Client: The target is holo-[acyl-carrier-protein] synthase from Chloroflexota: MKIASGVDLVEIERFESALSRHGNRLLERVFTTAELEEAGNHPASLAARFAAKEAVAKALGTGIGPVSWREIEIRRGSARQPLLSLHGAAAQLSADLGLVHWSISLSHSQETAVAVAFAVGD

The starting antibody Fv, numbered sequentially along each chain, is: VH: EVQLQQSGPELVKPGASVKMSCKASGYKLKKYFLHWVKQKPGQGLEWIGFIFAAVNWIKYNEKFKGKATLTSDKSSSTAYMELSSLTSKDSAVYYCARLPNEDSEFDYWGQGTTLTVSS VL: DVLMTQTPLSLPVSLGDQASISCRSSQSFLKDEFDTFIEWYLQKPGQSPKLLIYKISERASGVPDRFSGSGSGTDFTLKISRVEAEDLGVYYCFQSYKLPLTFGGGTKLEIK

Modelled complex:
């Protein structure tokens, strides 16, 4: 049995400052169109998805770089639960590592967004 | 040519409110964050907040919550700041500014609006 | 809030001197997935502030190469290799690492 995990914390004021100084470029680089449509322009929701992408990249063992932000897609299920979709290099790396099942969870306060990612395989 | 043109000087009484403007030309106001900055006479710079007009996203420095209100009118490409319950501590020059980002390395500042609150 | 402490408050120089201005943050700007945003502005008498340096060390367009920025963690420095008359005014460091955005207290560069 293979087990991988990642966790990330994002200070919302830091994330908001980054958005204000990078503009739409940051949004387009990090988030898919579908993610932006689902999260709207709610900084805390976007910060939580940003943390989730980091957590998944940590669970993959690489961090962001070898896998890109948009290859780790956080969608919203019909019950508003987070759903992970891996694409491209992220999907290939997950397969190469034998990580088959993923579970993610996101939360935030007024100040901090947090995400955890777990993966298991045989 | 990008320019930020601010409204003229204001002389007001304590307790009143004032609404000053910042008109953007040479670019679409809604595409960029617009910042507001206070400078008391002979003193340093203090960030008030920003507005991102595309989605009406507004953040304030806590020190200015309840004092400043940021709005915009995308059709006239004009941003506004209203200051309420004025006191002599509000006497200052107020700037609007577009700061550099990934799309543009340039900063653009308005010429400043001088507010004098007389007793 | 991130406090930005500038020193010196006043910096008298002769033309042609090297000048160095320090800015210290109350929090370390940790390397992470976002760029650290430290900027330096010059405000000449009667004018609006104008960007000199962004991203710690990148000169804005039209800024002479006698201006350089450096630093990491909590300590940041602006250097002017040979001061010219057009360089006189008040220099401010500025952090956009997190909200609220904050300026240093300013350093007045003036002829002694």
């Amino acid at each position: 049995m293979k087990i991988a995990s990642g966790v990330d914390l994002v200070e919302i004021e830091r994330f908001e400052s980054a958005l204000s100084r990078h503009g739409n470029r940051l949004l387009e680089r990090v988030f898919t169109t579908a993610e932006l449509e689902e999260a709207g322009n709610h900084p805390a929701s976007l910060a939580a998805r940003f943390a989730a992408k980091e957590a998944v990249a940590k669970a993959l063992g690489t961090g962001i770089g070898p896998v890109s932000w948009r290859e780790i897609e956080i969608r919203r299920g019909s019950a508003r639960q987070p759903l992970l979709s891996l694409h491209g290099a992220a999907a290939q790396l997950s397969a190469d590592l034998g990580l088959v099942h993923w579970s993610i969870s996101l939360s935030h306060s007024q100040e901090t967004a947090v995400a955890v990612a777990f993966a298991v395989g045989d | 040519e990008v320019q930020l043109q601010q409204s003229g000087p204001e002389l007001v009484k304590p307790g009143a409110s004032v609404k000053m403007s910042c008109k953007a030309s040479g670019y679409k106001l809604k595409k960029y964050f617009l910042h507001w900055v206070k400078q008391k006479p002979g003193q340093g710079l203090e960030w008030i907040g920003f507005i991102f007009a595309a989605v009406n996203w507004i953040k304030y420095n806590e020190k200015f919550k309840g004092k400043a209100t940021l709005t915009s009118d995308k059709s006239s490409s004009t941003a506004y700041m209203e200051l309420s319950s004025l006191t002599s501590k509000d006497s200052a020059v107020y700037y609007c500014a577009r700061l550099p980002n990934e799309d543009s390395e340039f900063d653009y500042w308005g010429q400043g609006t001088t507010l004098t609150v007389s007793s | 809030d991130v406090l930005m402490t500038q020193t010196p408050l006043s910096l008298p120089v002769s033309l042609g001197d090297q000048a160095s201005i320090s800015c210290r943050s109350s929090q370390s700007f940790l390397k992470d997935e976002f760029d650290t945003f430290i900027e330096w502005y010059l405000q000449k008498p009667g004018q609006s502030p104008k960007l000199l340096i962004y991203k710690i060390s990148e000169r804005a367009s039209g800024v002479p190469d006698r201006f350089s920025g450096s630093g990491s963690g909590t300590d940041f420095t602006l250097k002017i290799s040979r001061v010219e008359a057009e360089d006189l005014g008040v220099y401010y460091c500025f952090q956009s690492y997190k909200l609220p955005l904050t300026f240093g207290g300013g350093t007045k560069l003036e002829i002694k």

Consultant: All structures here are modelled, and every effect on binding comes from computation rather than experiment.

Client: The first trial is VH F50V, in CDR-H2. What happens?

Consultant: Predicted binding is weaker. The phenylalanine rests against target S20, which valine hardly reaches, and VH W57 also loses target L19. The shorter side chain probably leaves a gap against the helix.

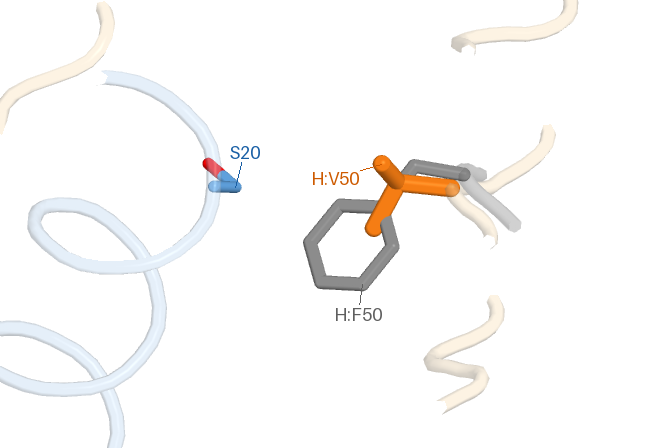
VH F50V beside target S20, with the old side chain gray, the new one orange and the target blue. Throughout, dashed lines are the polar contacts of just the one model drawn; the text goes by what most predictions agree on, which may be fewer bonds.

Client: What about VL L101Q, in CDR-L3?

Consultant: That swap is expected to help. Leucine only grazes target S17, whereas glutamine hydrogen-bonds to S17 and S20, its amide apparently suiting their hydroxyls. VL F34 and D35 also gain contact with target H22. This becomes the baseline.

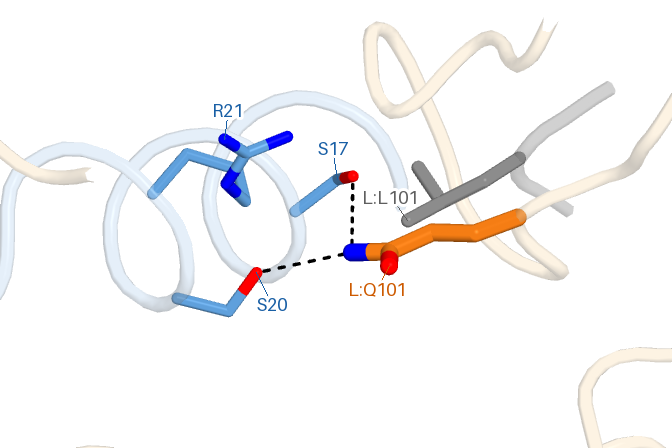
VL L101Q with target S17, S20 and R21.

Client: Next, VH L99F with VL D32H, F94Y and S96R?

Consultant: This is predicted to bind far worse, and the model cannot place it reliably. In the baseline, VL D32 pairs with target R14, while the other positions lie near target R21. Crowding R21 with bulk and positive charge could be responsible, but no swap is isolated.

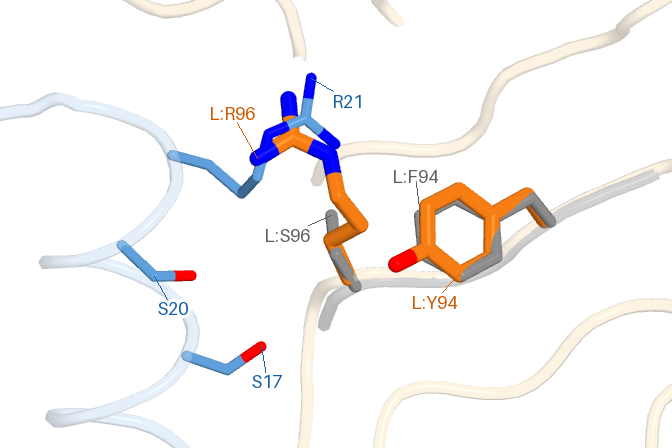
VL S96R and F94Y, laid onto the baseline pose, with target S17, S20 and R21.

Client: And VH F52Y with VL F37G, F94Q and Y97G?

Consultant: Expect a much weaker binder, with no trustworthy pose. The baseline's VL F37 lies against target R21 and H22, and VL Y97 against R14. Glycines remove both rings, plausibly stripping support from those arginines.

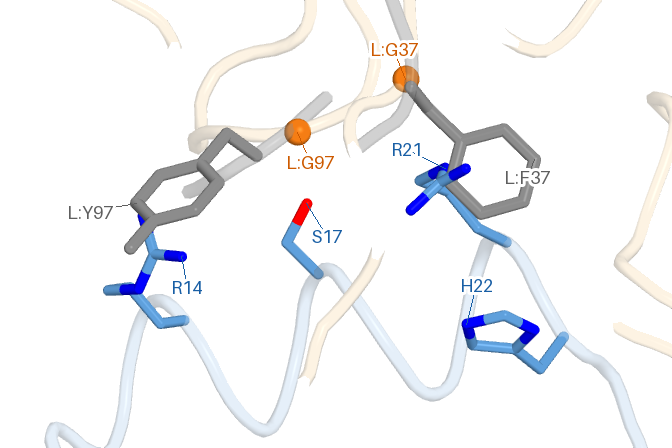
VL Y97G and F37G with target R14, S17, R21 and H22.

Client: How do VH L99E and D103G fare with VL F34Y and Y97Q?

Consultant: Predicted binding is far weaker, and the placement is again uncertain. VH D103 loses the acid that pairs with target R25. VL F34 normally nestles among target F15, A18, L26 and F50, where an added hydroxyl may be unwelcome, though any of these swaps could contribute.

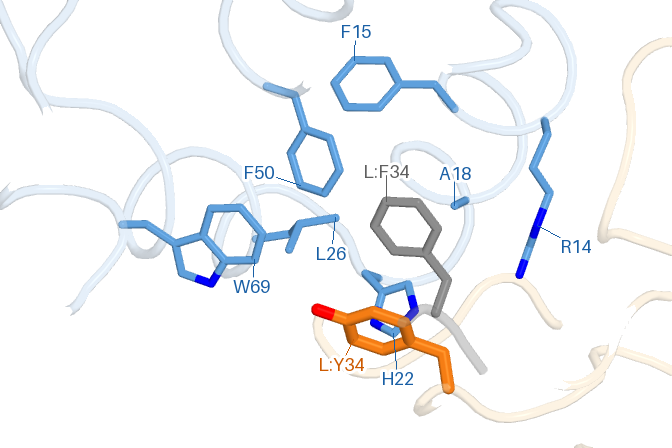
VL F34Y, laid onto the baseline pose, with target R14, F15, A18, H22, L26, F50 and W69.

Client: What of VH K31N, F33Q, F50Q and N56Q?

Consultant: They are expected to hurt badly, leaving the binding geometry unresolved. VH K31 and N56 have no stable contact in the baseline, so suspicion falls on removing both rings that cover target S20.

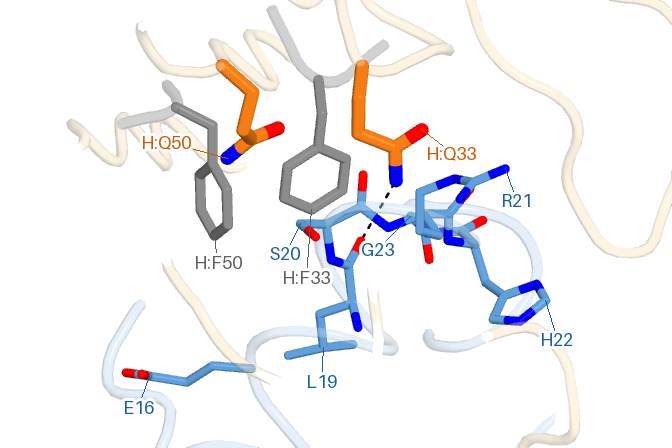
VH F33Q and F50Q with target E16, L19, S20, R21, H22 and G23.

Client: Then VH F33D alone, in CDR-H1?

Consultant: Predicted binding is about the same, so the baseline stays. Aspartate keeps target S20 but gives up L19 and G23. Around target R21, VH N101 and E102 gain contact as VH L99 loses it, perhaps compensating. This ring seems dispensable on its own.

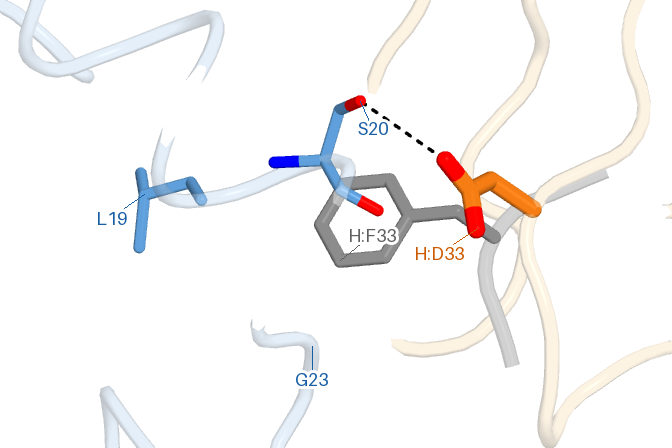
VH F33D with target L19, S20 and G23.

Client: Now VH F50M, L99I, E102R and D103N?

Consultant: This variant is predicted to bind much worse. The methionine and isoleucine preserve their contacts, but CDR-H3 loses the salt bridges from VH E102 to target R29 and from VH D103 to target R25. The new arginine also sits near R29, so charge mismatch is a reasonable suspect.

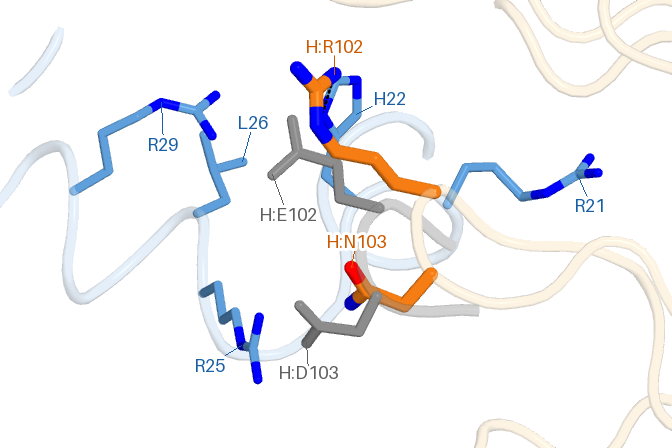
VH E102R and D103N with target R21, H22, R25, L26 and R29.

Client: What does VL L99I do, in CDR-L3?

Consultant: It is expected to hurt. Both residues lie against target E13, E16 and S17 and share a backbone hydrogen bond with E13, so the contacts don't explain the loss.

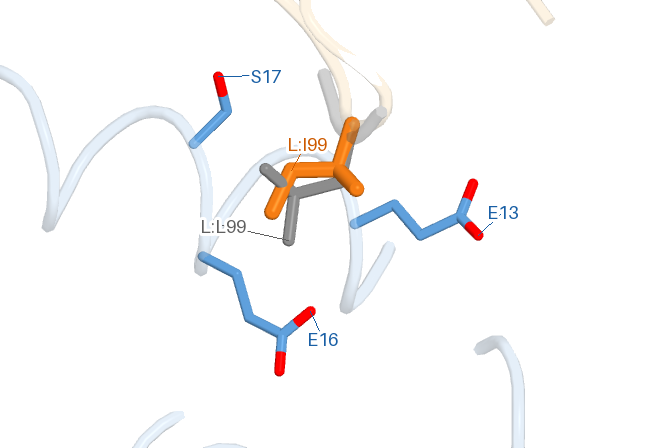
VL L99I with target E13, E16 and S17.

Client: And VH K30T with VL S96G, L99V and Q101L?

Consultant: Predicted binding hardly changes, and none is kept. Valine retains the leucine's contacts, glycine drops the bond to target R21, and reverting VL Q101 gives up its serine bonds. New contacts from VH N101 to target R21 and VL Y97 to target S17 may offset that.

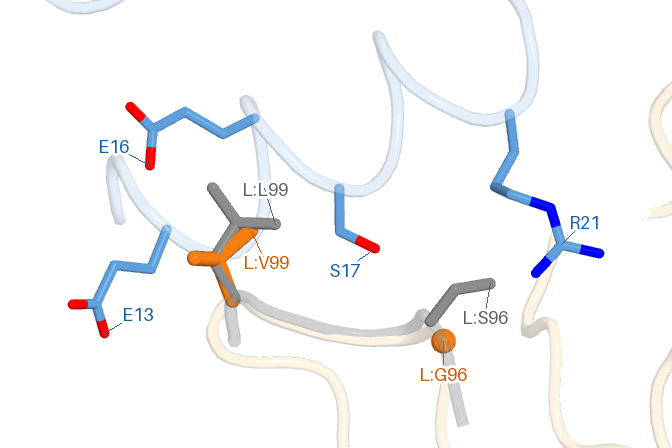
VL L99V and S96G with target E13, E16, S17 and R21.

Client: How about VH W57D, in CDR-H2?

Consultant: It is expected to bind about equally, leaving the baseline in place. That is surprising, because tryptophan covers target E16, L19 and P43, while aspartate brings a like charge near E16. Added CDR-H3 contacts with target R21 might compensate.

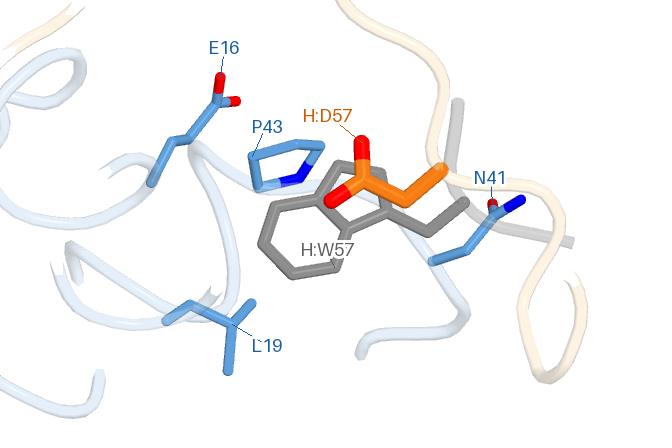
VH W57D with target E16, L19, N41 and P43.

Client: Next, VH P100S and E102S with VL K98L and L99T?

Consultant: Predicted binding is much weaker, with no dependable pose. The swaps remove the charges pairing VH E102 with target R29 and VL K98 with target E11. Losing proline may also loosen the backbone that bonds to target R21. Their shares cannot be separated.

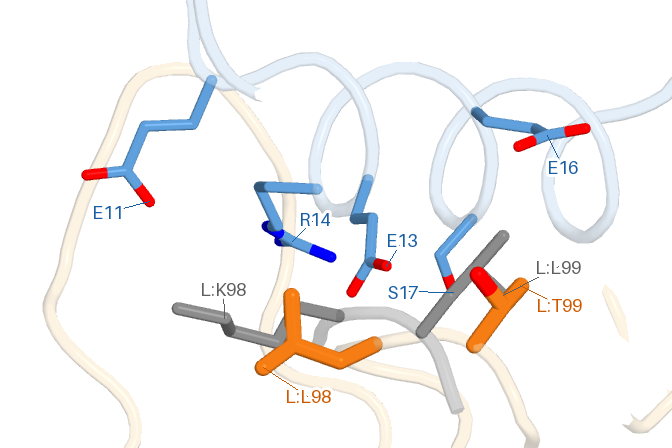
VL K98L and L99T with target E11, E13, R14, E16 and S17.

Client: What about VH D103E, in CDR-H3?

Consultant: It is expected neither to help nor hurt, and isn't adopted. Glutamate still touches target R25 but loses the salt bridge, suggesting that this pairing matters little by itself.

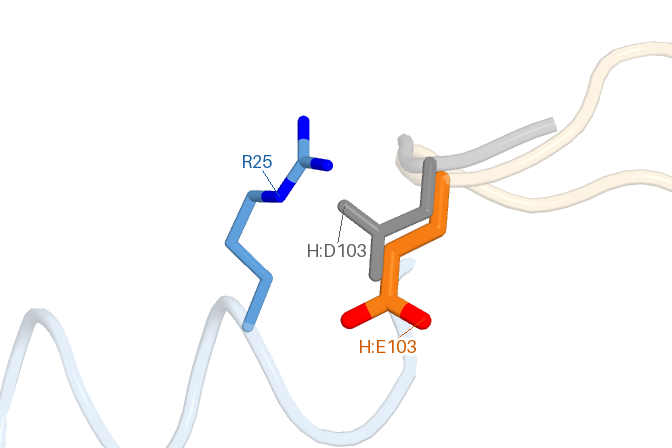
VH D103E with target R25.

Client: And VH N56G with VL D35P, S96A and L99V?

Consultant: Predicted binding stays level, so the baseline holds. Proline loses a backbone bond to target H22 and alanine loses target R21, while VH N101 and E102 pick up R21. Valine again keeps its contacts, which argues against blaming branching alone for isoleucine's result.

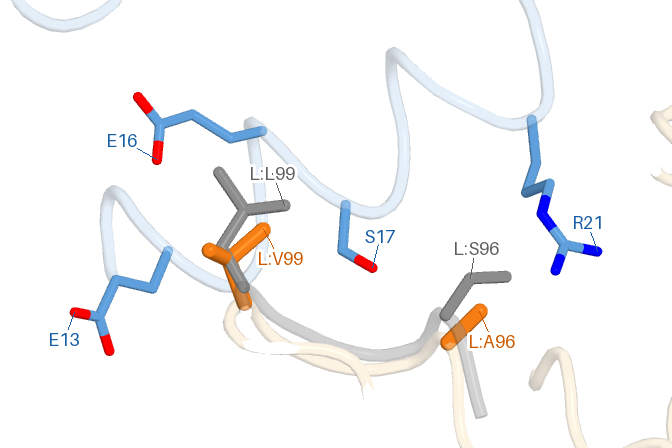
VL L99V and S96A with target E13, E16, S17 and R21.

Client: Now VH K31D and N101S with VL E33F and S96G?

Consultant: This is expected to be a stronger binder and becomes the baseline. VH D31 hydrogen-bonds to target N24, where lysine had no lasting contact, and VH S101 settles against target R21 and H22. VL F33 stays on target F50 while removing an acid near target E54, plausibly easing repulsion. VL G96 keeps only its backbone bond to target S17.

Elsewhere, VH H35 gains a bond to target S20, and VH E102 loses its salt bridge to target R29. No single swap can take the credit.

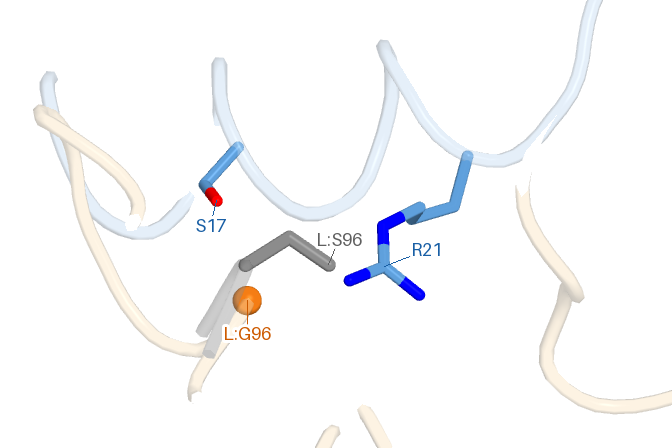
VL S96G with target S17 and R21.

Client: What about VH K30R and L99I with VL F34M and G96A?

Consultant: The combination is predicted to bind worse. Methionine preserves the ring's packing and alanine reaches target R21, but VH positions 30 and 31 lose their bonds to target N24, and VH H35 loses its bond to S20. Those losses may outweigh the restored salt bridge to target R29.

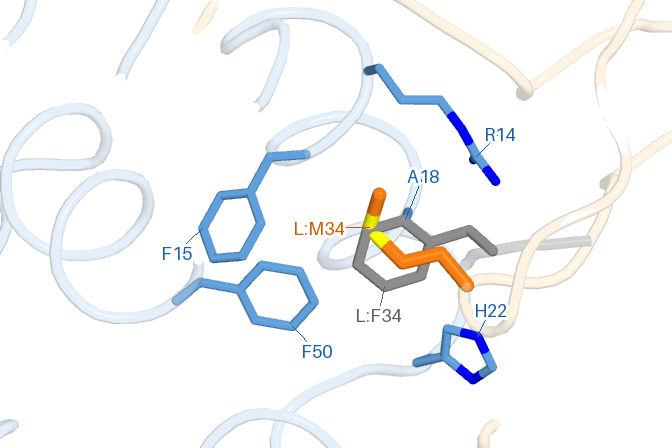
VL F34M with target R14, F15, A18, H22 and F50.

Client: And VH Y32L and K59L with VL F34L and G96V?

Consultant: These swaps are expected to hurt. VH L59 cannot form lysine's salt bridge with target E16, although VL L34 still fills the hydrophobic patch. Again the bonds from VH D31 to target N24 and VH H35 to S20 disappear. Both weaker variants enlarge VL G96 and replace VL F34, so either change could be shifting the fit.

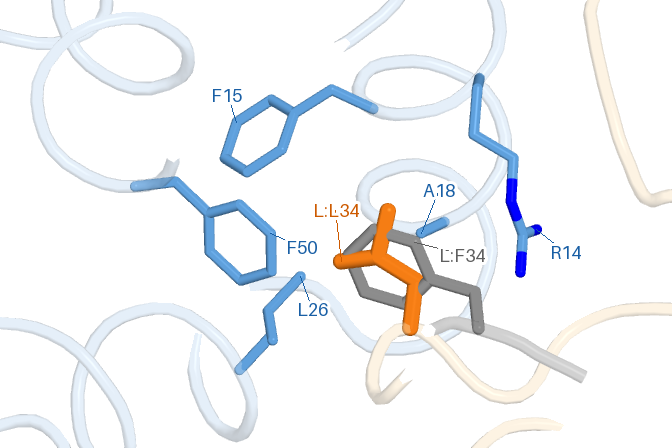
VL F34L with target R14, F15, A18, L26 and F50.

Client: Which design comes out best overall?

Consultant: The one carrying VH K31D and N101S with VL E33F, S96G and L101Q. It is predicted to bind far better than the start, with a confidently modelled interface: VH: EVQLQQSGPELVKPGASVKMSCKASGYKLKDYFLHWVKQKPGQGLEWIGFIFAAVNWIKYNEKFKGKATLTSDKSSSTAYMELSSLTSKDSAVYYCARLPSEDSEFDYWGQGTTLTVSS VL: DVLMTQTPLSLPVSLGDQASISCRSSQSFLKDFFDTFIEWYLQKPGQSPKLLIYKISERASGVPDRFSGSGSGTDFTLKISRVEAEDLGVYYCFQGYKLPQTFGGGTKLEIK

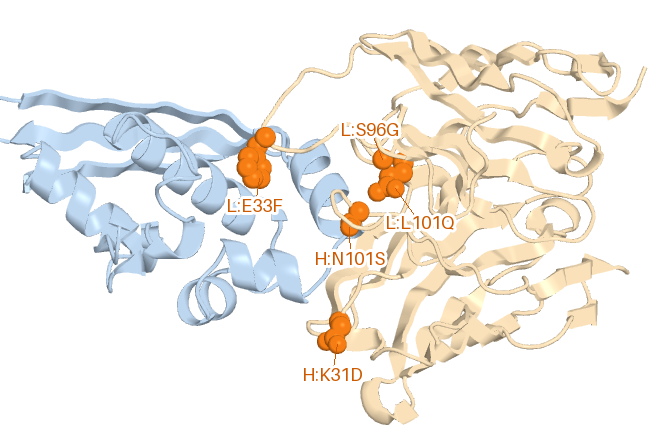
The final complex, with the target pale blue, the binder pale orange and the changed side chains as orange spheres.

Client: So what does this target want from a binder?

Consultant: The predictions favor gripping its helix from E13 to R21 and the turn beyond. Single swaps support a bulky ring at VH 50 over target S20, glutamine at VL 101 for target S17 and S20, and leucine over isoleucine at VL 99.

With less certainty, they favor rings at VL 34, 37 and 97, a small residue at VL 96, aspartate at VH 31 for target N24, and a hydrophobe at VL 33 near target F50 and E54. The best model also pairs VL D32 and E39 with target R14 and R21, and VH K59 and VL K98 with target E16 and E11.

VH 33, 57 and 103 each tolerate the acidic swap tried alone. The changes to avoid appear to be removing several rings together and adding positive charge beside target R21 or R29.